Biochemist: What surface of the target does the binder cover?

Structural biologist: The target is pyridoxamine 5'-phosphate oxidase from Cytophagales, possibly just one domain. The binder, a 69-residue helical miniprotein, lies across exposed loops and short helices, with its tail reaching a patch of beta strands. None of these binders has been made or assayed, so all structures and binding effects are predictions.

Biochemist: The target sequence is: MDSFPKSTVSDTSVHTTLTHIEQKFWAQLASAPGEKENGFQTLTLVTQSDDGPPDARMVVLRQVDAERRVLWFHTDRRAGKVAQLRVHPVATLLFWDRTTQVQLRCRVKAQLHTDDAPADAQWAATWEGSRKMYLSEQEPGSPQPEPYPGFPRELGERLPTRDESEAGRANFAAVACTVLSIDYLNLGRAGQTRARFSYDGDPEAIWLAP

The starting binder is: MSSEEIDRLIEIARKLIEILEHSNDIDGEMAVADFVNEILQKYDLTPEQREQVEELMRRIQKLLIIYWL

Folding the sequences together gives this model.
């Protein structure tokens, strides 16, 4: 209960419930990269374009540092989302898990890692099969005369060897998202539960109307 | 390696994939994908064996689809 005044009598159930909710969704986030049935393994990243509407796409949650409240995803550094994050590093990460009926709307500050030690560490931990898409000779979103599979066609069904996959490192970006706040929503038949957890400044949590 | 030994490796891979299709073992799925990839690249496969190994690769990649994003 880092954000609460210590009160062991009158407010214990309210603070305990908010703290319990917070601990549960951080635990679910932390375990999501290794759990296929965890809906928090994928998320919608919403970015700001310079002159247009918000832009959005799915990304995969790759690593969680719950102590520092950092969420990691990976992307091709040539993608439009990377250019947008360079200019506008504040973004929204939207999580949904059908099993728990929980939505998390996270406001984050994104830091791009491309040619530094954090990027090298993320790349080193990345499975060769996941590296295959970084071998693409085509920039994400570039016009194509026919369907393009997202990797050199000569690979076909096979995975690159580790040595072959290293050519993809030049196209790799790792994105560290420091969580500023989380808007929690849990759906239920008897009603919904909503709360906001703020980490920008002194940690605090408050109930919200759904 | 003999054709019969290659058939045995293909059958082992098939059985491992069947187990993984009913489990939640991402590390196991990646390891089996690497194993199937080795069969595909390392050995002189008959056309029938190549078709079988490529189908196994499609099956295991379907389990790992999220890791292609």
């Amino acid at each position: 209960m880092d954000s609460f005044p210590k009160s062991t009598v009158s407010d214990t159930s309210v603070h305990t419930t908010l703290t319990h909710i917070e601990q549960k969704f951080w635990a679910q986030l932390a375990s999501a990269p290794g759990e296929k049935e965890n809906g928090f393994q994928t998320l919608t990243l919403v970015t700001q374009s310079d002159d247009g509407p918000p832009d959005a796409r799915m990304v995969v949650l790759r690593q969680v540092d719950a102590e520092r409240r950092v969420l990691w995803f990976h992307t091709d550094r040539r993608a439009g989302k990377v250019a947008q994050l360079r200019v506008h590093p504040v973004a929204t990460l939207l999580f949904w898990d059908r099993t728990t009926q929980v939505q998390l709307r996270c406001r984050v500050k994104a830091q791009l890692h491309t040619d530094d030690a954090p990027a090298d560490a993320q790349w080193a931990a990345t499975w060769e099969g996941s590296r295959k898409m970084y071998l693409s000779e085509q920039e994400p979103g570039s016009p194509q005369p026919e369907p393009y599979p997202g990797f050199p066609r000569e690979l076909g069904e096979r995975l690159p060897t580790r040595d072959e996959s290293e050519a993809g490192r030049a196209n790799f970006a790792a994105v560290a998202c420091t969580v500023l706040s989380i808007d929690y929503l849990n759906l239920g038949r008897a009603g919904q539960t909503r709360a906001r957890f703020s980490y920008d400044g002194d940690p605090e949590a408050i109930w919200l109307a759904p | 390696m003999s054709s019969e030994e290659i058939d045995r490796l293909i059958e082992i891979a098939r059985k491992l994939i069947e187990i993984l299709e009913h489990s939640n073992d991402i590390d196991g799925e990646m390891a089996v994908a690497d194993f199937v990839n080795e069969i595909l690249q390392k050995y002189d496969l008959t056309p029938e064996q190549r078709e079988q190994v490529e189908e196994l690769m499609r099956r295991i990649q379907k389990l790992l689809i999220i890791y292609w994003l």

The best binder so far serves as the template for each mutant. Do Asp25Ser, Ile26Val and Met30Glu together damage binding?

Structural biologist: They don't; predicted binding improves, and this mutant becomes the template. Ser25 grazes target Gly34 and Lys36. Val26, in the second helix, keeps isoleucine's packing on them and adds a backbone hydrogen bond to Gly34, while Glu30 rests on target Trp127 as methionine did. The backbone at binder positions 20, 23 and 24 also gains bonds to Lys36, so a closer fit there may outweigh bonds lost elsewhere.

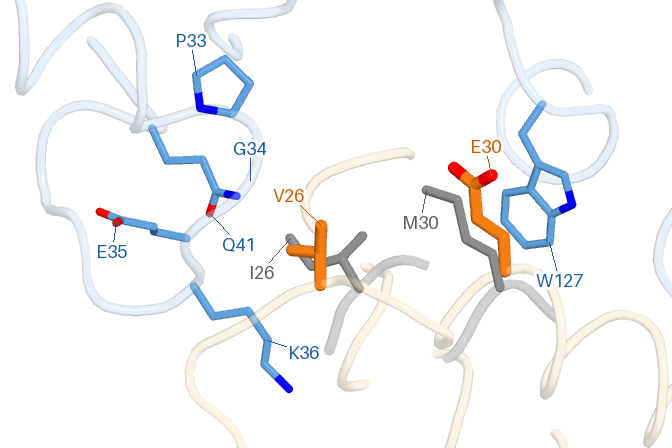
Ile26Val and Met30Glu near target Gly34, Lys36 and Trp127, with old side chains gray, new ones orange and target residues blue. Each close-up shows one of several predicted models, with close polar atoms joined by dashes; the text follows the consensus of the predictions, so the two can differ.

Biochemist: Compared with the template, does the mutant with Ala13Gly, Ile66Pro, Trp68Asp and Leu69Gln bind better?

Structural biologist: Yes, predicted binding improves, making it the new template. In the tail, Trp68 lay against target Lys132 and Met133; Asp68 instead forms a salt bridge with target Arg62, touches His74 and hydrogen-bonds to Tyr134. Gln69 trades leucine's packing on target Val60 for backbone bonds to Thr75 and Lys81. Pro66 makes lighter contact than isoleucine, and position 13 stays off the interface. The polar anchoring plausibly helps, though no replacement is isolated.

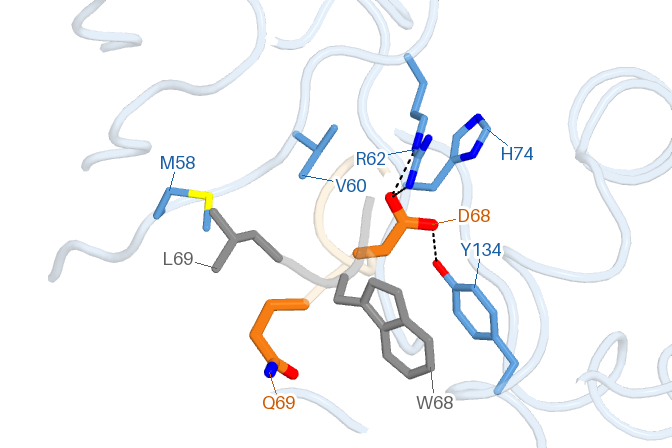
Trp68Asp and Leu69Gln near target Val60, Arg62, His74 and Tyr134, with the old binder laid onto the new pose.

Biochemist: Would Ala33Tyr, Gln41Arg and Pro66Asp leave binding unaffected?

Structural biologist: No, predicted binding drops sharply, and no reliable pose emerges. In the template, Ala33 sits against target Trp127, binder Gln41 bonds to the backbone of target Leu159, and Pro66 brushes the strands. Tyrosine might crowd Trp127, or arginine repel target Arg158, but these are guesses.

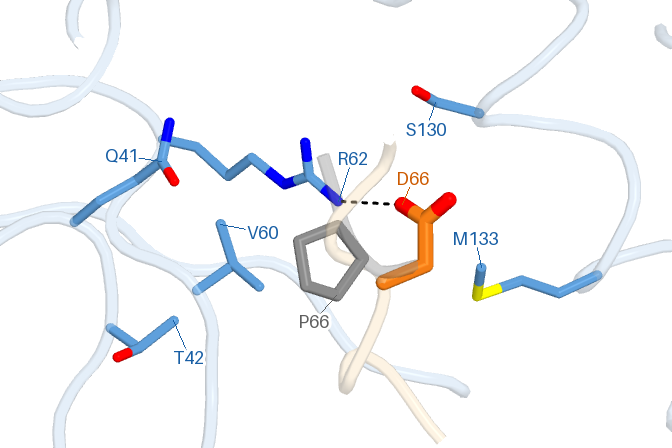
Pro66Asp with target Thr42, Val60, Arg62 and Met133.

Biochemist: Assess whether Glu29Tyr with Pro66Val harms binding.

Structural biologist: It does; modelled binding suffers badly. Tyr29 hydrogen-bonds to target Lys36, which glutamate only grazed, and Val66 settles against target Met133. However, binder Tyr67 loses target Ser130 and Lys132. Proline restricts the backbone, so removing it may unsettle the tail.

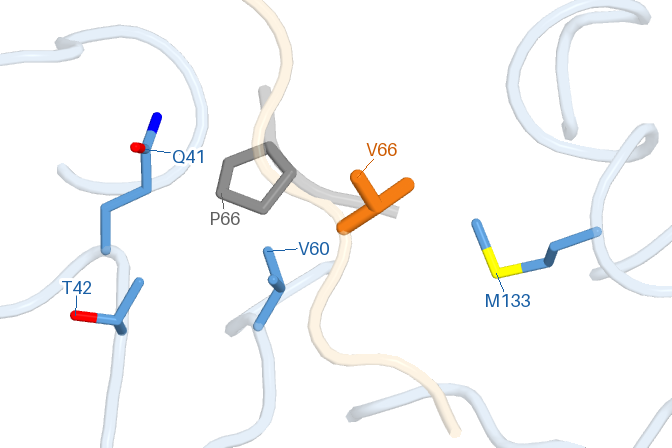
Pro66Val with target Gln41, Thr42, Val60 and Met133.

Biochemist: Do Ile65Trp and Asp68Glu improve on the template?

Structural biologist: No, predicted binding declines steeply. Ile65 nestled against target Gly34 and Gln41, whereas tryptophan finds no lasting contact. Glu68 keeps the salt bridge to target Arg62 but loses His74 and Tyr134, and binder Tyr67 loses its packing. The right charge seems insufficient when the tail fits poorly.

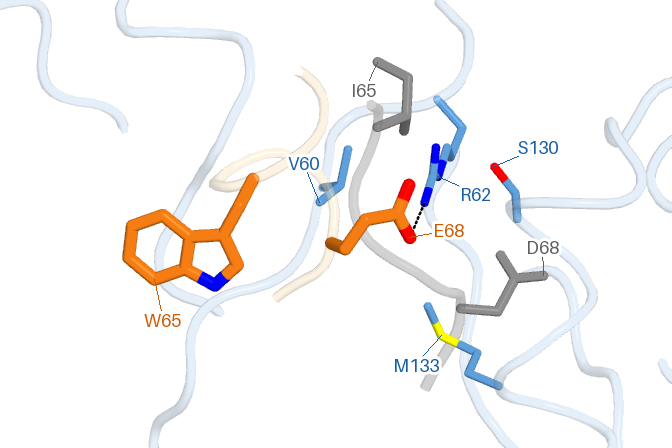
Ile65Trp and Asp68Glu near target Val60, Arg62 and Met133, with the old binder laid onto the new pose.

Biochemist: Is it true that Leu40Trp, Leu64Ile and Tyr67Met make no difference?

Structural biologist: No, binding is expected to fall a long way. Trp40 and Ile64 keep the leucines' partners, target Arg158 and Trp127 respectively. Met67, though, leaves tyrosine's site on target Ser130, Lys132 and Met133 for Thr42, Met58 and Val60, and binder Gln69 loses its bond to target Thr75. The aromatic ring may help hold the tail in register.

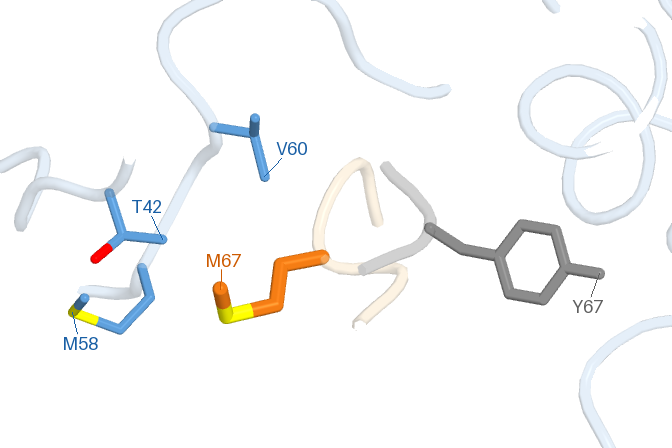
Tyr67Met near target Thr42, Met58 and Val60, with the old binder laid onto the new pose.

Biochemist: Are Met57Glu and Leu64Phe damaging?

Structural biologist: Yes, predicted binding suffers greatly. Met57, in the third helix, lay against target Glu157 and Leu159. Glutamate hardly reaches Glu157, perhaps because like charges repel. Phe64 still meets target Trp127, but binder Asp34 stops packing on that ring, so the extra bulk may contribute too.

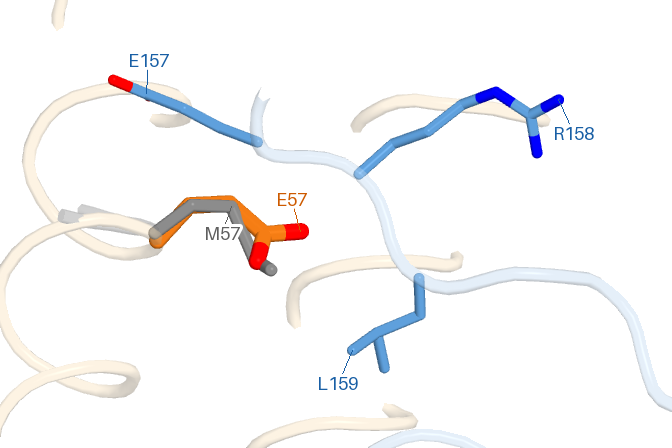
Met57Glu with target Glu157, Arg158 and Leu159.

Biochemist: Against the template, is the mutant with Gln41Asn, Glu54Ile, Ile65Phe and Asp68His an improvement?

Structural biologist: No, computed binding is far weaker, and the pose shifts. Asn41 gives up the bond to target Leu159 and leans on Arg158, while Ile54 stays on target Glu157. Phe65 leaves target Gly34 and Gln41 to skim Trp127, Gly129 and Ser130, and His68 retains none of aspartate's contacts. A dislodged tail is a likely cause.

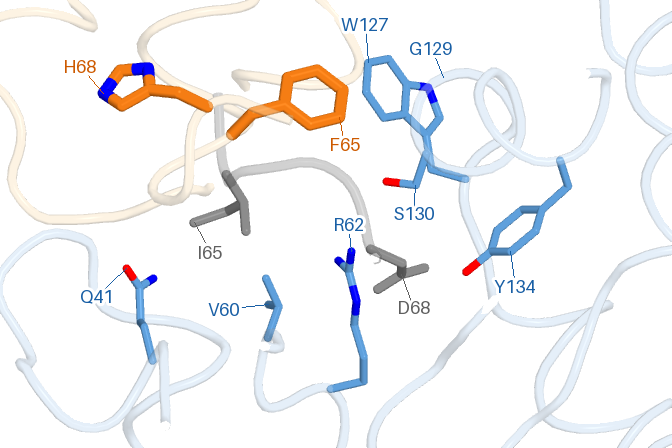
Ile65Phe and Asp68His with target Gln41, Arg62, Trp127 and Tyr134.

Biochemist: Would binding stay the same with Glu30Phe and Gln69Asn?

Structural biologist: No, it is predicted to drop. Phe30 remains on target Trp127, and Asn69 keeps the backbone bonds to target Thr75 and Lys81 while adding a bond to the backbone of Met58. These contacts don't explain the loss.

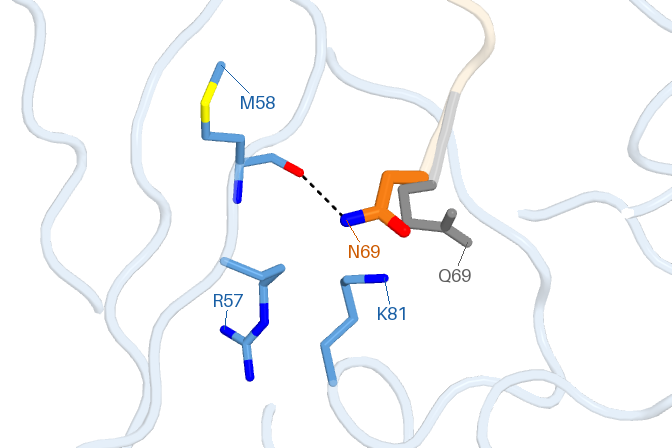
Gln69Asn with target Arg57, Met58 and Lys81.

Biochemist: Assess whether Leu64Asn and Asp68Gln impair binding.

Structural biologist: They do, severely, in the prediction. Polar Asn64 scarcely touches target Trp127, where leucine packed. Neutral Gln68 loses the salt bridge to target Arg62, bonding instead to the backbone of Ser130 and resting on Met133 and Tyr134. Losing either the hydrophobic contact or the charge pair could be costly.

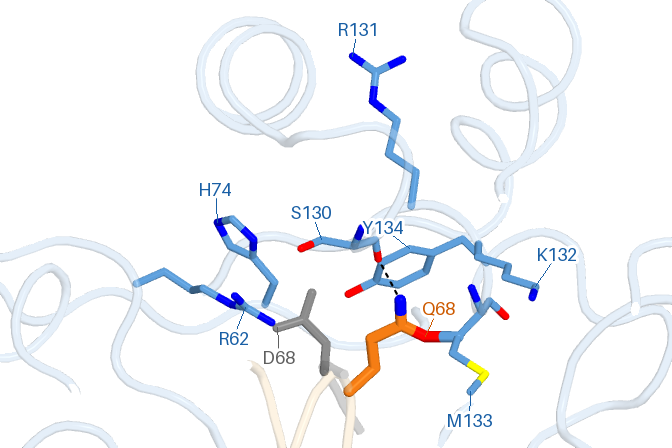
Asp68Gln with target Arg62, Ser130, Met133 and Tyr134.

Biochemist: Does combining Glu30Gln, Gln61Leu and Gln69Leu beat the template?

Structural biologist: No, modelled binding declines heavily. Gln30 stays on target Trp127, and Leu61 joins it, giving up a bond to the backbone of target Glu157. Leu69 packs against target Met58 and Val60, keeping the bond to Lys81 but losing Thr75. Hydrophobic packing may be a poor substitute for those polar bonds.

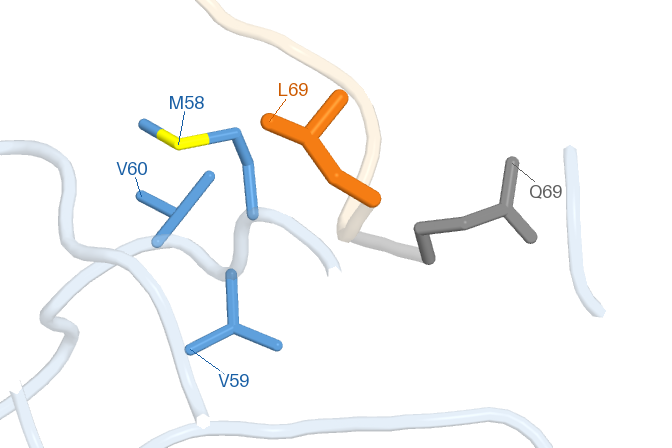
Gln69Leu with target Met58, Val59 and Val60.

Biochemist: Is binding indifferent to Glu30Lys, Glu38Ile and Asp68Trp?

Structural biologist: No, predicted binding falls. Lys30 still lies on target Trp127, and position 38 has no stable contact either way. Trp68 abandons target Arg62, His74 and Tyr134 and only brushes Lys132 and Met133. Binder Tyr67 and Gln69 also lose contacts, suggesting a looser tail.

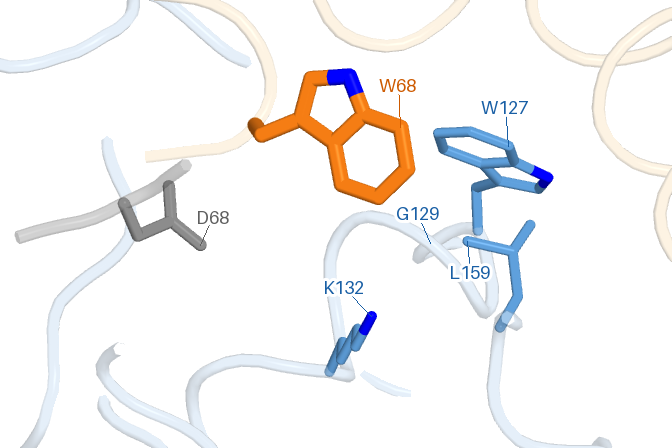
Asp68Trp near target Trp127, Gly129 and Lys132, with the old binder laid onto the new pose.

Biochemist: Do Asp34Asn, Asp68Trp and Gln69Leu hurt?

Structural biologist: They do; expected binding weakens. Asn34 keeps the hydrogen bond to target Trp127 and removes a like charge near target Glu128, though it loses packing on the ring. Trp68 and Leu69 return to their earlier partners, target Lys132, Met133 and Val60. Any electrostatic relief apparently fails to repay the tail's lost polar bonds.

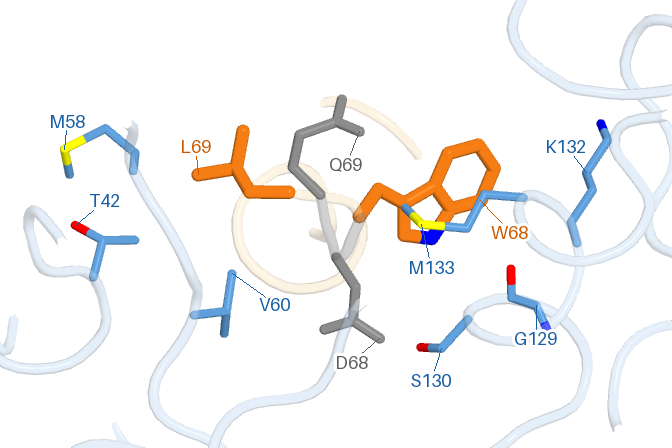
Asp68Trp and Gln69Leu with target Val60, Lys132 and Met133.

Biochemist: Is binding better than the template's with Leu40Glu, Gln61Gly, Tyr67Met and Asp68Tyr?

Structural biologist: No, it is predicted to be much worse, with no trustworthy pose. The replaced side chains contacted target Arg158, Glu157, Met133 and Arg62, among others, and glycine can destabilize a helix. With so much changed, the cause is unclear.

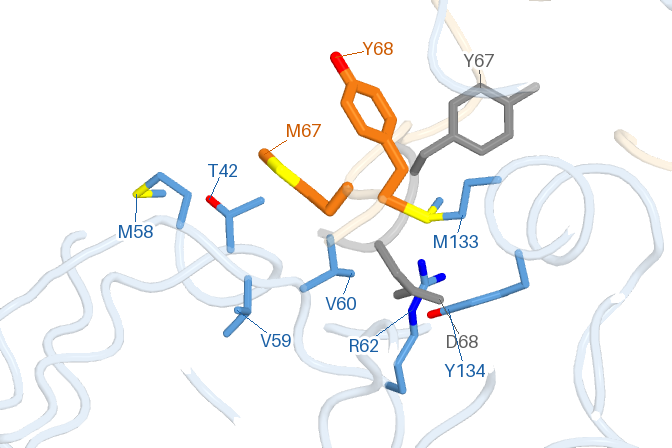
Tyr67Met and Asp68Tyr with target Met58, Val60, Arg62 and Tyr134.

Biochemist: Would Glu29Trp, Leu40Glu and Asp68Tyr leave binding as it is?

Structural biologist: No, computed binding drops sharply, again without a credible pose. Glu29 only grazed target Lys36. Suspicion falls on the replacements shared with the previous mutant, which remove leucine's packing on target Arg158 and aspartate's charge pair with target Arg62, but neither is isolated.

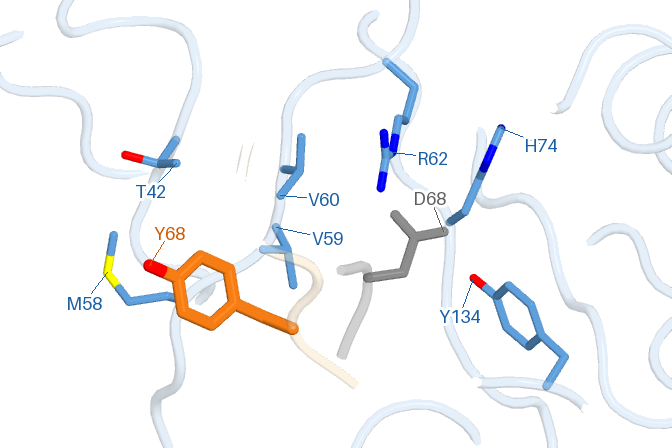
Asp68Tyr with target Val60, Arg62, His74 and Tyr134.

Biochemist: Assess whether Glu29Ile with Ile65Pro damages binding.

Structural biologist: It doesn't; predicted binding improves, and this becomes the template. Ile29 packs against target Lys36, whose long carbon chain can suit a hydrophobic neighbor. Pro65 keeps target Gln41 and exchanges Gly34 for Val60. Beside binder Pro66, it may stiffen the tail without aromatic bulk. Binder Asn24 and Val26 gain bonds to the target backbone, but so they do in several weaker mutants.

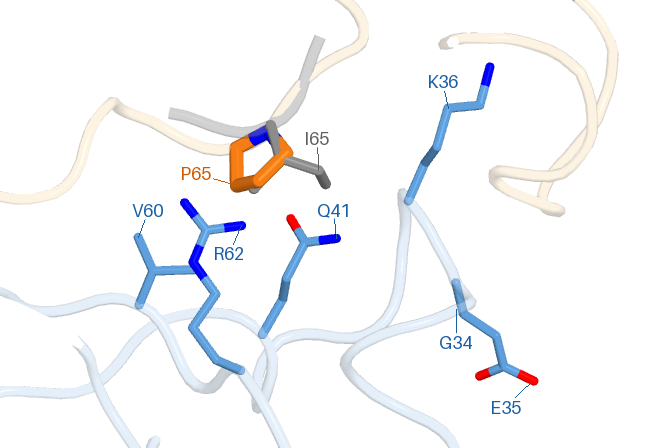
Ile65Pro with target Gly34, Gln41, Val60 and Arg62.

Biochemist: Relative to that template, do Leu20Gln, Thr46Ser and Gln61Leu improve binding?

Structural biologist: Yes, modelled binding improves, and all three carry forward. Gln20, in the first helix, keeps its backbone bond to target Lys36, and position 46 remains off the interface. Leu61 packs against target Leu159, which glutamine now only grazed. That hydrophobic pairing may help, but Gln61Leu also appeared in a much weaker mutant, facing target Trp127, so context seems to matter.

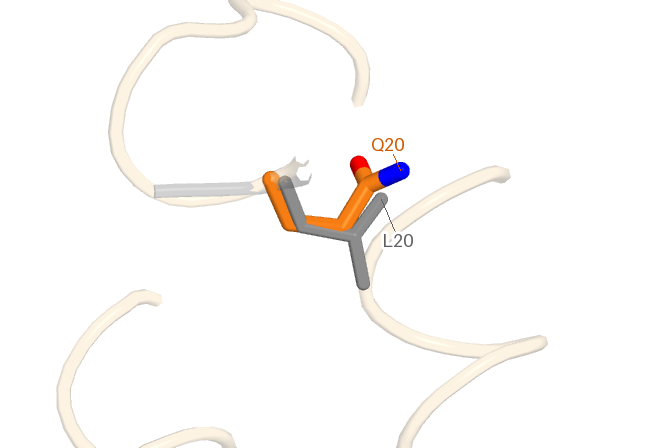
Leu20Gln, with no target residue close enough to be drawn.

Biochemist: Is it true that Asn37His, Arg58Gln and Leu61Ala have no effect?

Structural biologist: No, predicted binding falls steeply. His37 touches target Arg158 and Leu159 but loses asparagine's hydrogen bond to the Leu159 backbone. Gln58 gives up the salt bridge with target Glu157, and Ala61 no longer reaches Leu159. Together they probably release this target loop.

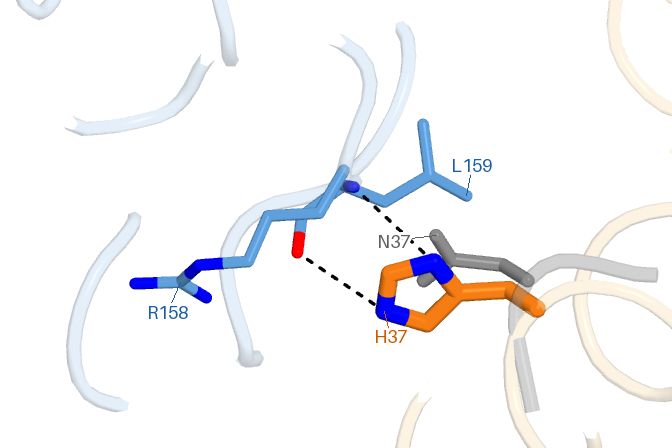
Asn37His with target Arg158 and Leu159.

Biochemist: Which design comes out best overall?

Structural biologist: The template that gained Leu20Gln, Thr46Ser and Gln61Leu. It has a confidently modelled interface and is predicted to bind far better than the starting binder. Its sequence is: MSSEEIDRLIEIGRKLIEIQEHSNSVDGIEAVADFVNEILQKYDLSPEQREQVEELMRRILKLLPPYDQ

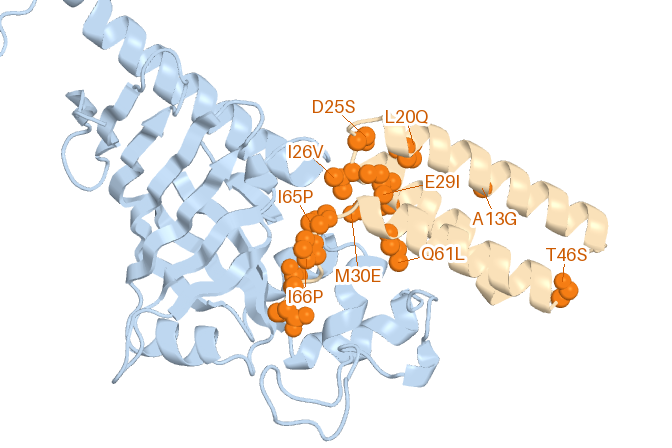
The final complex, with the target pale blue, the binder pale orange and side chains that differ from the start as orange spheres.

Biochemist: What does this target want from a binder?

Structural biologist: Every mutant combines replacements, so individual preferences are inferred. In the binder's tail, the predictions favor compact, rigid prolines at 65 and 66, Tyr67 against target Lys132 and Met133, a short acid at 68 meeting target Arg62 and Tyr134, and Gln69 with its backbone bonded to target Thr75 and Lys81.

Around target Trp127, they favor Glu30, small Ala33, hydrogen-bonding Asp34 and hydrophobic Leu64 on the binder. The target loop from Glu157 to Leu159 suits binder Asn37 for a hydrogen bond, Arg58 for a salt bridge, and Leu40, Met57 and Leu61 for packing. Target Gly34 and Lys36 suit backbone bonds from binder positions 20 to 26, with aliphatic Val26 and Ile29 alongside.

The predictions argue against aromatics at binder position 65, acids at 40 or 57, and replacing Tyr67 or Asp68, even when the mutant picks up new contacts elsewhere.